The target is bacterial guanine deaminase.

Target sequence: MCKNHAIIDQRMSEVVEFSKEHVNAGGIPFTAFVVNDKGEILGRGVNRVLENNDPTAHAEVEAIRDACKNTNKPHLRGMTLIASGEPCAMCYLNALYSGIGKVLFAADANEAAVHGFDYRSTYSMLADFPTRWPILINKHETKGALEPFKILLEKRTLG

Starting minibinder sequence: SSKLIEKFKKMSNDELIKLAEKIIKRLERGEYNSKKQLLDNVFMLSIINSIFEERAAGEGDPEERKRLKKRMKKIRKEIRRYSYLMG

This is the structural model for those sequences.
């Protein structure tokens, strides 16, 4: 995690400026960086949900994907996520899964809501187990369901 | 200056309720011609809800407070459908 206060202040200012640039180009005010412990930017993202027809293409998700691509690793252990707006619950989970150790944001979810971007409902919704979400979830008994797992084990054993 | 927010803050509760109803119907019926227009409608609902949050917190008349909270519930239900846009 980056501990240099002056570099972090600079990165926070830069992510806000990046957000302004994105808005001027027709986007919404959500941008993010992933930085290492030296404060170097390893990944960048902007919200592209509408552009890509991808409901997961939030700024944080895009920055994490970009950082993993640029470092050639499927994790970001100990890195810092810097966001122009507070991550929604999905993006907080993505940061946790990737091993990010610190999350910083310029505008919190309440400030975003009063300025037209209210995603505060995501936090309580994802606090429950998936079986309590408004999604019908079932195991469907399927012949051969374990075969792909067994095939993989055989490949690892044979070498 | 945040001109749209200040415009909405000057509107009465009745004016904002009427506007929110129009926006909700527009969203429910798919009556928008672009992704930008969709986003603008959701943006306006979020602002209206935030204004009602503030007004309900300061409202001394229990019937008006109840009326605002009932409207916020409907607005939040519609906003929730578009949470995927934000972040």
């Amino acid at each position: 995690m980056c501990k240099n206060h002056a570099i972090i202040d600079q990165r926070m200012s830069e992510v806000v400026e990046f957000s302004k640039e994105h808005v001027n180009a027709g986007g919404i005010p959500f941008t993010a960086f992933v930085v290492n412990d030296k404060g170097e930017i390893l990944g960048r993202g902007v919200n592209r949900v509408l552009e890509n027809n991808d409901p997961t293409a939030h700024a944080e998700v895009e920055a994490i994907r970009d950082a993993c691509k640029n470092t050639n690793k499927p994790h970001l252990r100990g890195m810092t996520l810097i966001a122009s707006g507070e991550p929604c619950a999905m993006c907080y989970l993505n940061a946790l899964y990737s091993g990010i150790g610190k999350v910083l944001f310029a505008a919190d979810a309440n400030e975003a809501a009063v300025h037209g971007f209210d995603y505060r409902s995501t936090y309580s919704m994802l606090a429950d187990f998936p079986t309590r979400w408004p999604i019908l979830i079932n195991k469907h008994e399927t012949k051969g369901a374990l075969e792909p797992f067994k095939i993989l084990l055989e490949k690892r054993t044979l070498g | 200056s945040s001109k749209l927010i200040e415009k909405f803050k000057k509107m009465s509760n009745d004016e904002l309720i009427k506007l929110a109803e129009k926006i909700i119907k527009r969203l429910e019926r798919g009556e928008y011609n672009s992704k930008k227009q969709l986003l603008d409608n959701v943006f306006m609902l979020s602002i209206i809800n935030s204004i009602f949050e503030e007004r309900a917190a300061g409202e001394g008349d229990p019937e008006e407070r109840k009326r605002l909270k009932k409207r916020m519930k409907k607005i939040r239900k519609e906003i929730r459908r578009y949470s995927y846009l934000m972040g």

Nothing here was measured at the bench: the structures and all effects on binding are a model's predictions.

## Mutant 1: S46Y

S46Y is predicted to impair binding severely, so the starting design remains the baseline. Ser46, in binder helix 3, hydrogen-bonds to the target backbone at Ala113, Phe117 and Asp118 and rests against Gly116. With tyrosine, the binder cannot be placed confidently, probably because the ring is too large for so close an approach to the main chain.

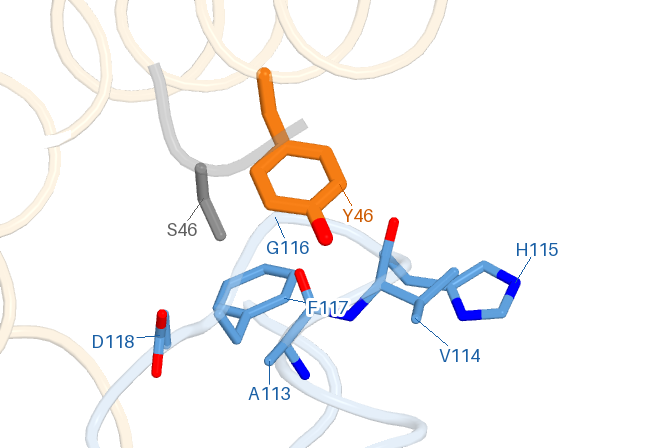
S46Y beside target residues Ala113 to Asp118, with the old side chain gray, the new one orange and the target's residues blue. In every panel, a dashed line is a polar contact in that particular model; the text follows the consensus of the predictions, so the two can differ.

## Mutant 2: K35L

K35L, in helix 3, scores below the baseline and is dropped. Lys35 lies against the target's Leu50 and hydrogen-bonds to its backbone and to Asn53. Leucine is nonpolar and cannot supply those side-chain bonds, which may explain why no reliable binding arrangement emerges.

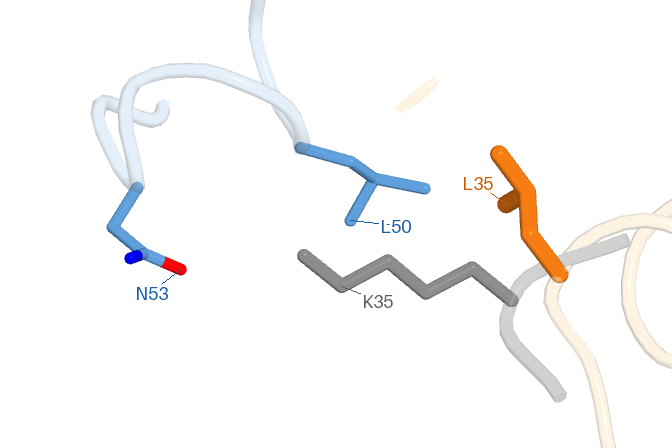
K35L with the target's Leu50 and Asn53.

## Mutant 3: E54K and S83I

Together, E54K and S83I give a better predicted binder, which becomes the baseline. In helix 4, Ser83 only grazes the target, whereas Ile83 packs against its Tyr119 and Thr122. Position 54, in helix 3, has no stable contact before or after. The added nonpolar packing is a plausible source of the gain, though this pair cannot establish that. The gain comes despite lost backbone hydrogen bonds from binder Leu85 and Met86 to target Asn47 and His58, respectively.

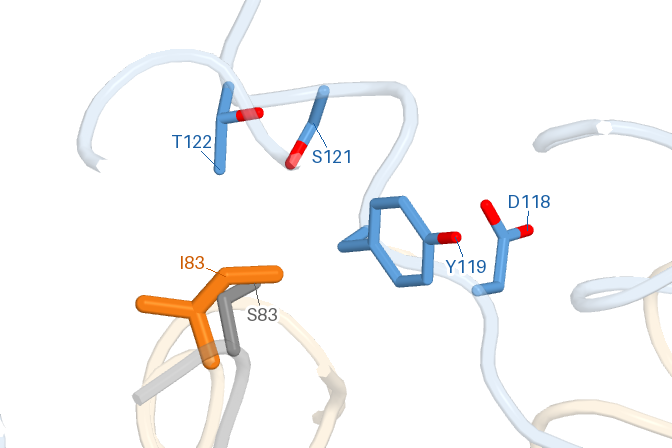
S83I near the target's Tyr119, Ser121 and Thr122.

## Mutant 4: I5Y

I5Y is predicted to be very harmful and is discarded. Ile5, in helix 1, sits against the target's His115, while tyrosine meets Val114 instead. The larger ring apparently cannot reproduce the fit of isoleucine.

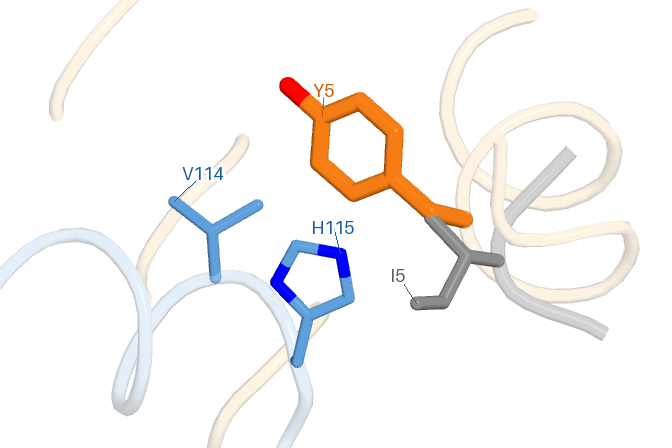
I5Y alongside the target's Val114 and His115.

## Mutant 5: R80A

R80A, in helix 4, makes a poorer predicted binder, so arginine stays. Arg80 packs against the target's Ser121, which alanine scarcely reaches. The binder's Ile83 also loses contact with target Tyr119, suggesting that the long side chain helps to seat this part of the helix.

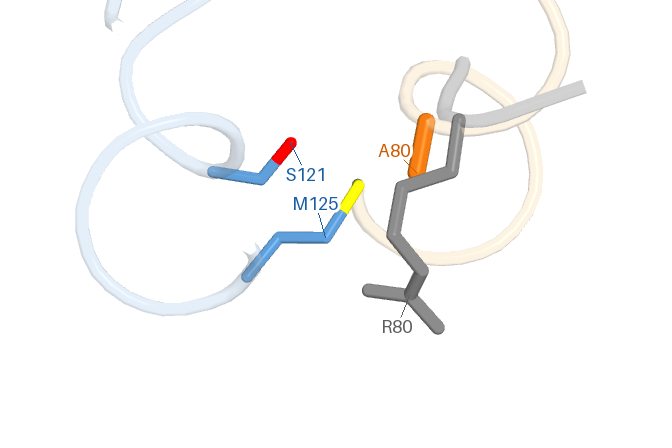
R80A with the target's Ser121 and Met125.

## Mutant 6: K35Y and E53W

The helix 3 pair K35Y and E53W scores far below the baseline and is rejected. The mutations remove the amine through which Lys35 bonds to the target and the carboxylate through which Glu53 forms a salt bridge with target Arg120. The modelled complex is too uncertain to show what either ring does, and neither mutation can be blamed alone.

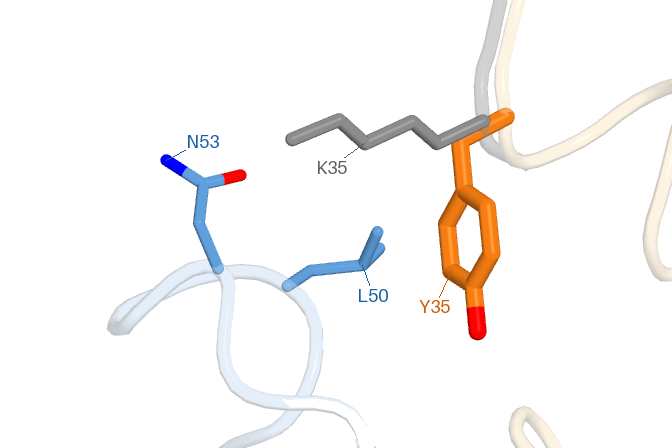
K35Y next to the target's Leu50 and Asn53.

## Mutant 7: G87L

Predicted binding is greatly impaired by G87L, and the baseline stands. Gly87 ends the binder in a loop, its backbone hydrogen-bonded to the target's Asn47. Leucine leaves the binder without a dependable placement. Its branched, wholly nonpolar side chain may be a poor match for the polar groups nearby.

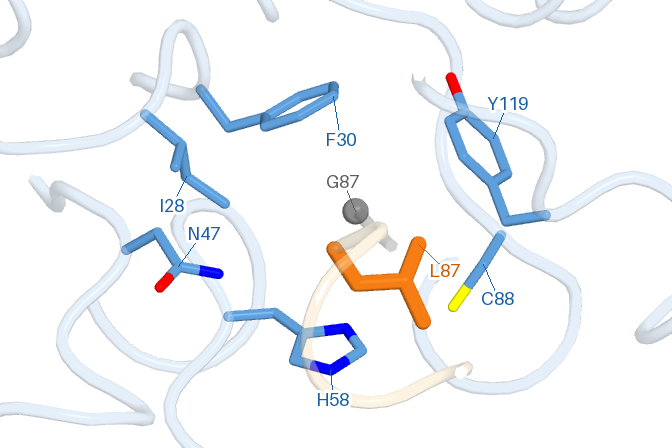
G87L among the target's Phe30, Asn47, His58, Cys88 and Tyr119.

## Mutant 8: K36Y

K36Y is predicted to improve binding and joins the baseline. Lys36, in helix 3, makes no lasting contact, but tyrosine packs against the target's Leu50. The ring probably covers more of a hydrophobic side chain already touched by the binder's Lys35 and Leu85, without sacrificing an existing interaction.

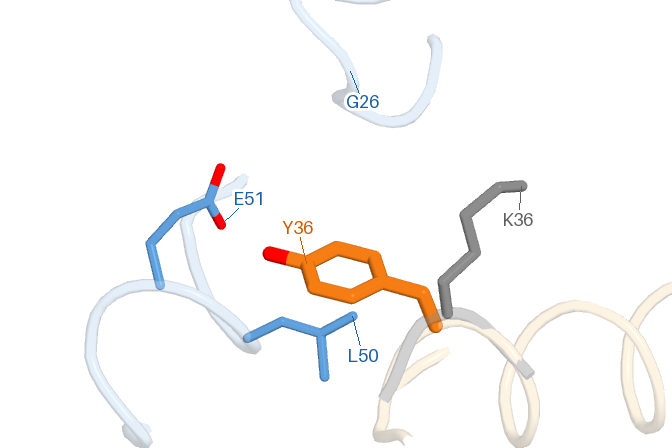
K36Y with the target's Gly26, Leu50 and Glu51.

## Mutant 9: Y36I and S50Y

Combining Y36I and S50Y in helix 3 yields a much poorer predicted binder, and neither is kept. Ile36 gives up the contact with target Leu50. Tyr50 still touches target Val114 but lacks serine's hydrogen bond to the Ala113 backbone. Nearby, binder Ser46 loses its bond to target Phe117, and binder Ile47 parts from target Gly116. Bulk at position 50 may lift the helix away, although the effects of the two mutations cannot be separated.

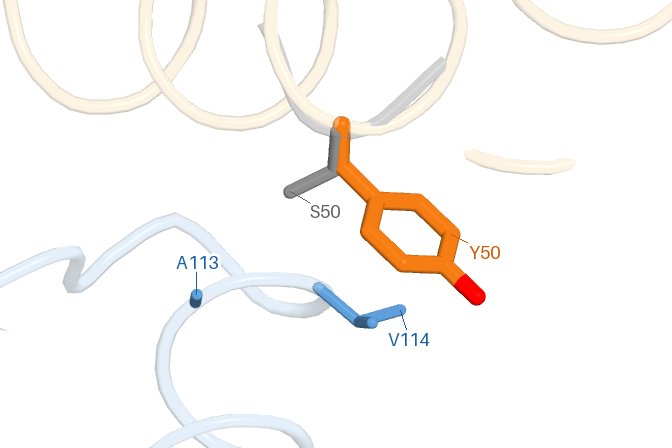
S50Y beside the target's Ala113 and Val114.

## Mutant 10: F43L and I83Y

F43L with I83Y is predicted to be harmful, leaving the baseline unchanged. In helix 3, Phe43 spans the target's His115, Gly116 and Phe117, while leucine misses His115. Tyr83 keeps target Thr122 but trades Tyr119 for Met125. The binder's Ser46 and Ile47 again lose their respective contacts with Phe117 and Gly116. Either mutation could be responsible.

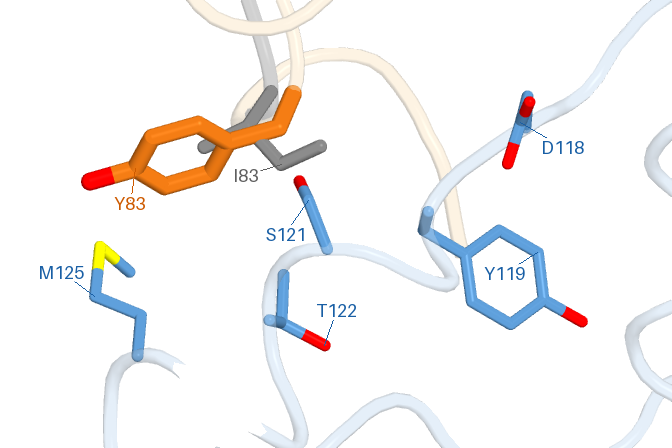
I83Y near the target's Tyr119, Thr122 and Met125.

## Mutant 11: I5V and Y84W

The mutant carrying I5V and Y84W scores far below the baseline and is set aside. Val5 loses the target's His115 and only brushes Val114. In helix 4, Trp84 retains tyrosine's contact with target Pro55, adding packing against Val49 and a hydrogen bond from its own backbone to His58. Loss of His115 packing also accompanies I5Y and may matter here, but a cost from tryptophan cannot be excluded.

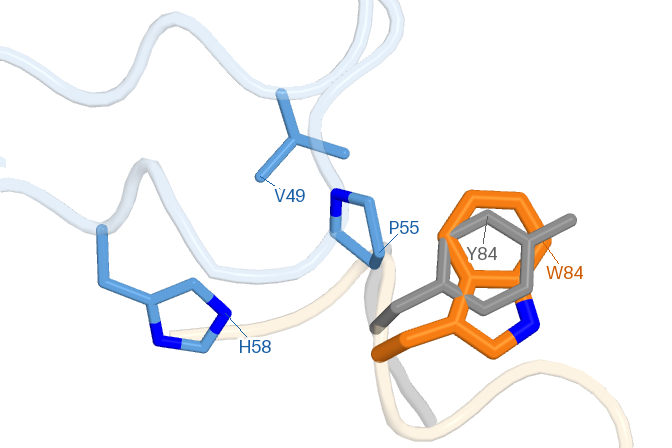
Y84W with the target's Val49, Pro55 and His58.

## Mutant 12: L39V

L39V is predicted to impair binding sharply, so leucine is retained. Leu39, in helix 3, lightly touches the target's Ile28, Leu50 and Phe117. The shorter valine no longer reaches Phe117, and binder Ile47 loses its packing against target Gly116. These small changes do not readily explain so large an effect; valine's lower helix propensity may contribute.

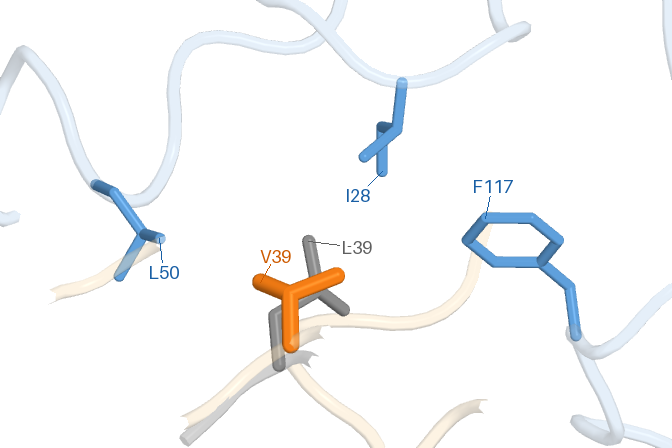
L39V amid the target's Ile28, Leu50 and Phe117.

## Mutant 13: I83S

The reversion I83S is a poorer predicted binder and is not adopted. Packing against the target's Tyr119 and Thr122 gives way to glancing contacts, and the binder's Ser46 and Ile47 lose their links to target Phe117 and Gly116. Because Lys54 remains in the binder, this comparison isolates a benefit of isoleucine at position 83.

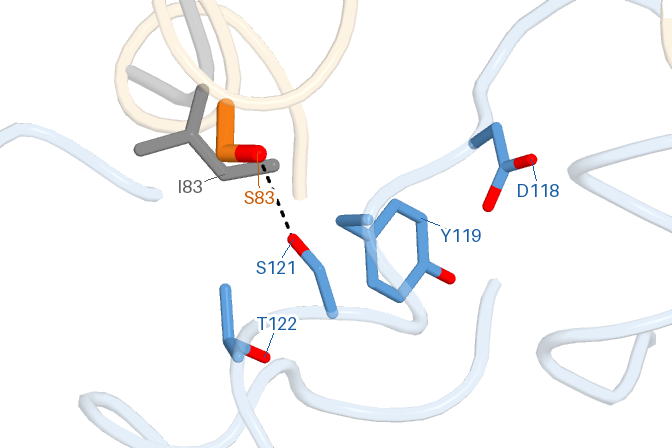
I83S beside the target's Asp118, Tyr119, Ser121 and Thr122.

## Mutant 14: M44E and G87N

M44E and G87N together are predicted to be helpful, and both enter the baseline. Neither residue at position 44, in helix 3, steadily contacts the target. Asn87 keeps the backbone bond to target Asn47, nestles against Phe30, His58, Cys88 and Tyr119, and hydrogen-bonds to His58 and the Glu86 backbone. Asparagine is close to leucine in size, so the contrast with G87L suggests that this pocket rewards polar groups, although M44E may share the credit.

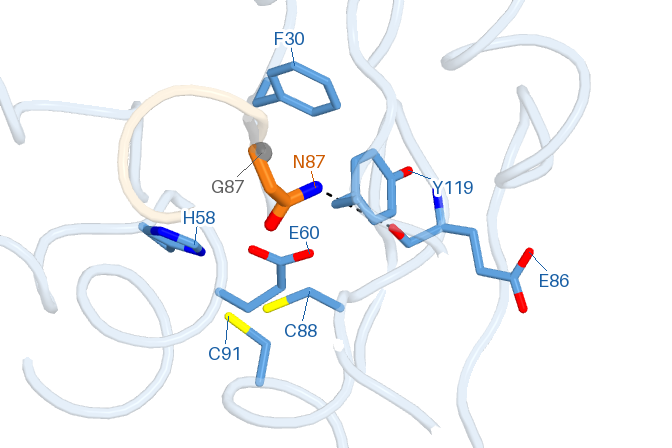
G87N among the target's Phe30, His58, Glu86, Cys88 and Tyr119.

## Mutant 15: F43M

The F43M mutant scores above the baseline and replaces it. Methionine keeps the target's Gly116 and Phe117 but gives up His115. Leucine has the same partners in mutant 10, so the contacts alone do not explain the gain. The flexible, unbranched chain may simply follow the target loop more comfortably.

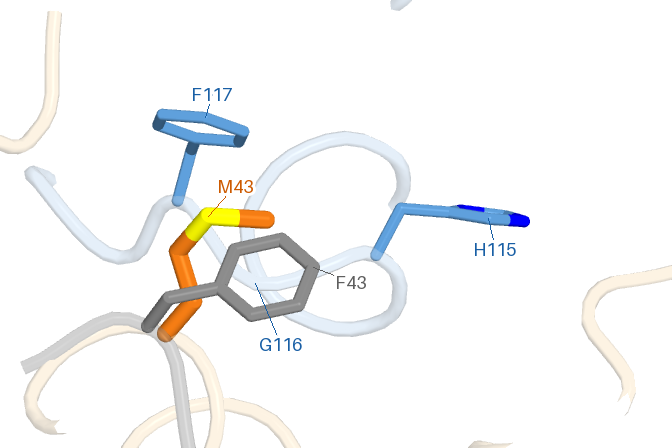
F43M with the target's His115, Gly116 and Phe117.

## Mutant 16: E53W and R80L

E53W plus R80L is predicted to be highly harmful, and the pair is dropped. Trp53 forfeits the salt bridge to target Arg120 and finds no stable partner. Leu80 packs against target Met125, where Arg80 now only skims Ser121 and Met125. Binder Asn87 also recovers its bond to the target's Glu86 backbone, which is missing in the current baseline. These gains evidently do not offset the cost of one or both mutations.

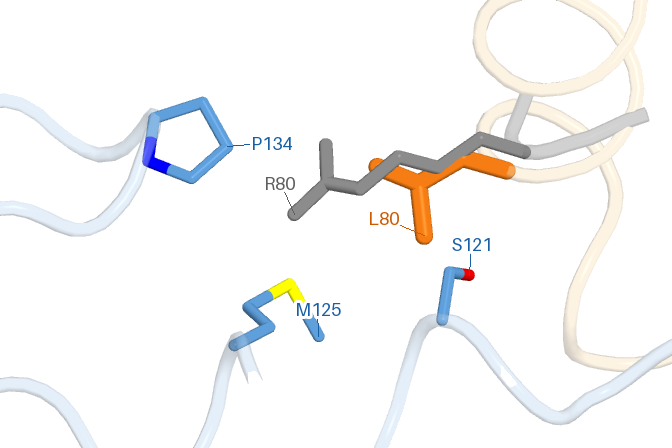
R80L near the target's Ser121, Met125 and Pro134.

## Mutant 17: E53F

E53F alone is predicted to impair binding, so glutamate stays. Phenylalanine removes a possible repulsion from the target's Asp118, but it also abolishes the salt bridge to Arg120 and makes no persistent contact of its own. The ion pair appears to be worth more than the neighbouring like charge costs.

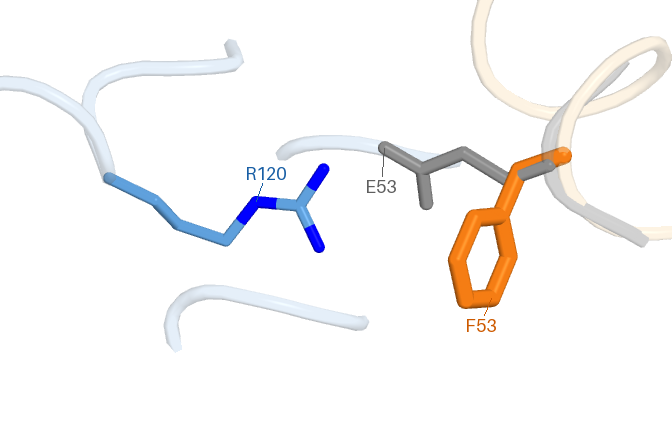
E53F with the target's Arg120.

## The resulting design

The best design is mutant 15, a far better predicted binder than the start, with a confidently modelled interface. It carries K36Y, F43M, M44E, E54K, S83I and G87N.

Final sequence: SSKLIEKFKKMSNDELIKLAEKIIKRLERGEYNSKYQLLDNVMELSIINSIFEKRAAGEGDPEERKRLKKRMKKIRKEIRRYIYLMN

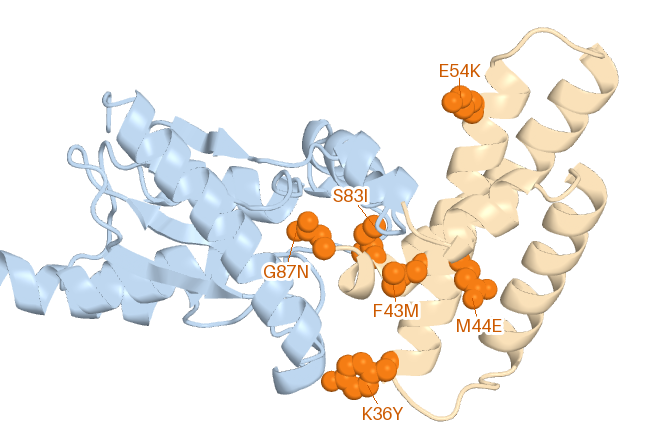
The final complex, with the target pale blue, the binder pale orange and the side chains that differ from the start as orange spheres.

## What the target favors

The predictions favor a helix lying close against the target's Ala113 to Asp118 stretch, with small hydrogen-bonding serines at binder positions 46 and 50. Around them, the preferred binder residues are nonpolar and specific in shape: Ile5 against target His115, Met43 and Ile47 over target Gly116, and leucine over valine at position 39. At the target's Leu50, they favor a hydrogen-bonding lysine at binder position 35 and tyrosine at 36, while target Arg120 is best met by glutamate at 53.

Toward the binder's C terminus, the predictions favor arginine at 80 and isoleucine at 83, with Leu85 and Met86 adding nonpolar packing. Asparagine at 87, tested only alongside M44E, appears to suit the pocket around target His58.

The changes to avoid, by these predictions, are bulky rings in place of the two serines, hydrophobic replacements for the binder's Lys35 or Glu53, tyrosine at 5, leucine at 87, and shorter side chains at 39, 80 or 83.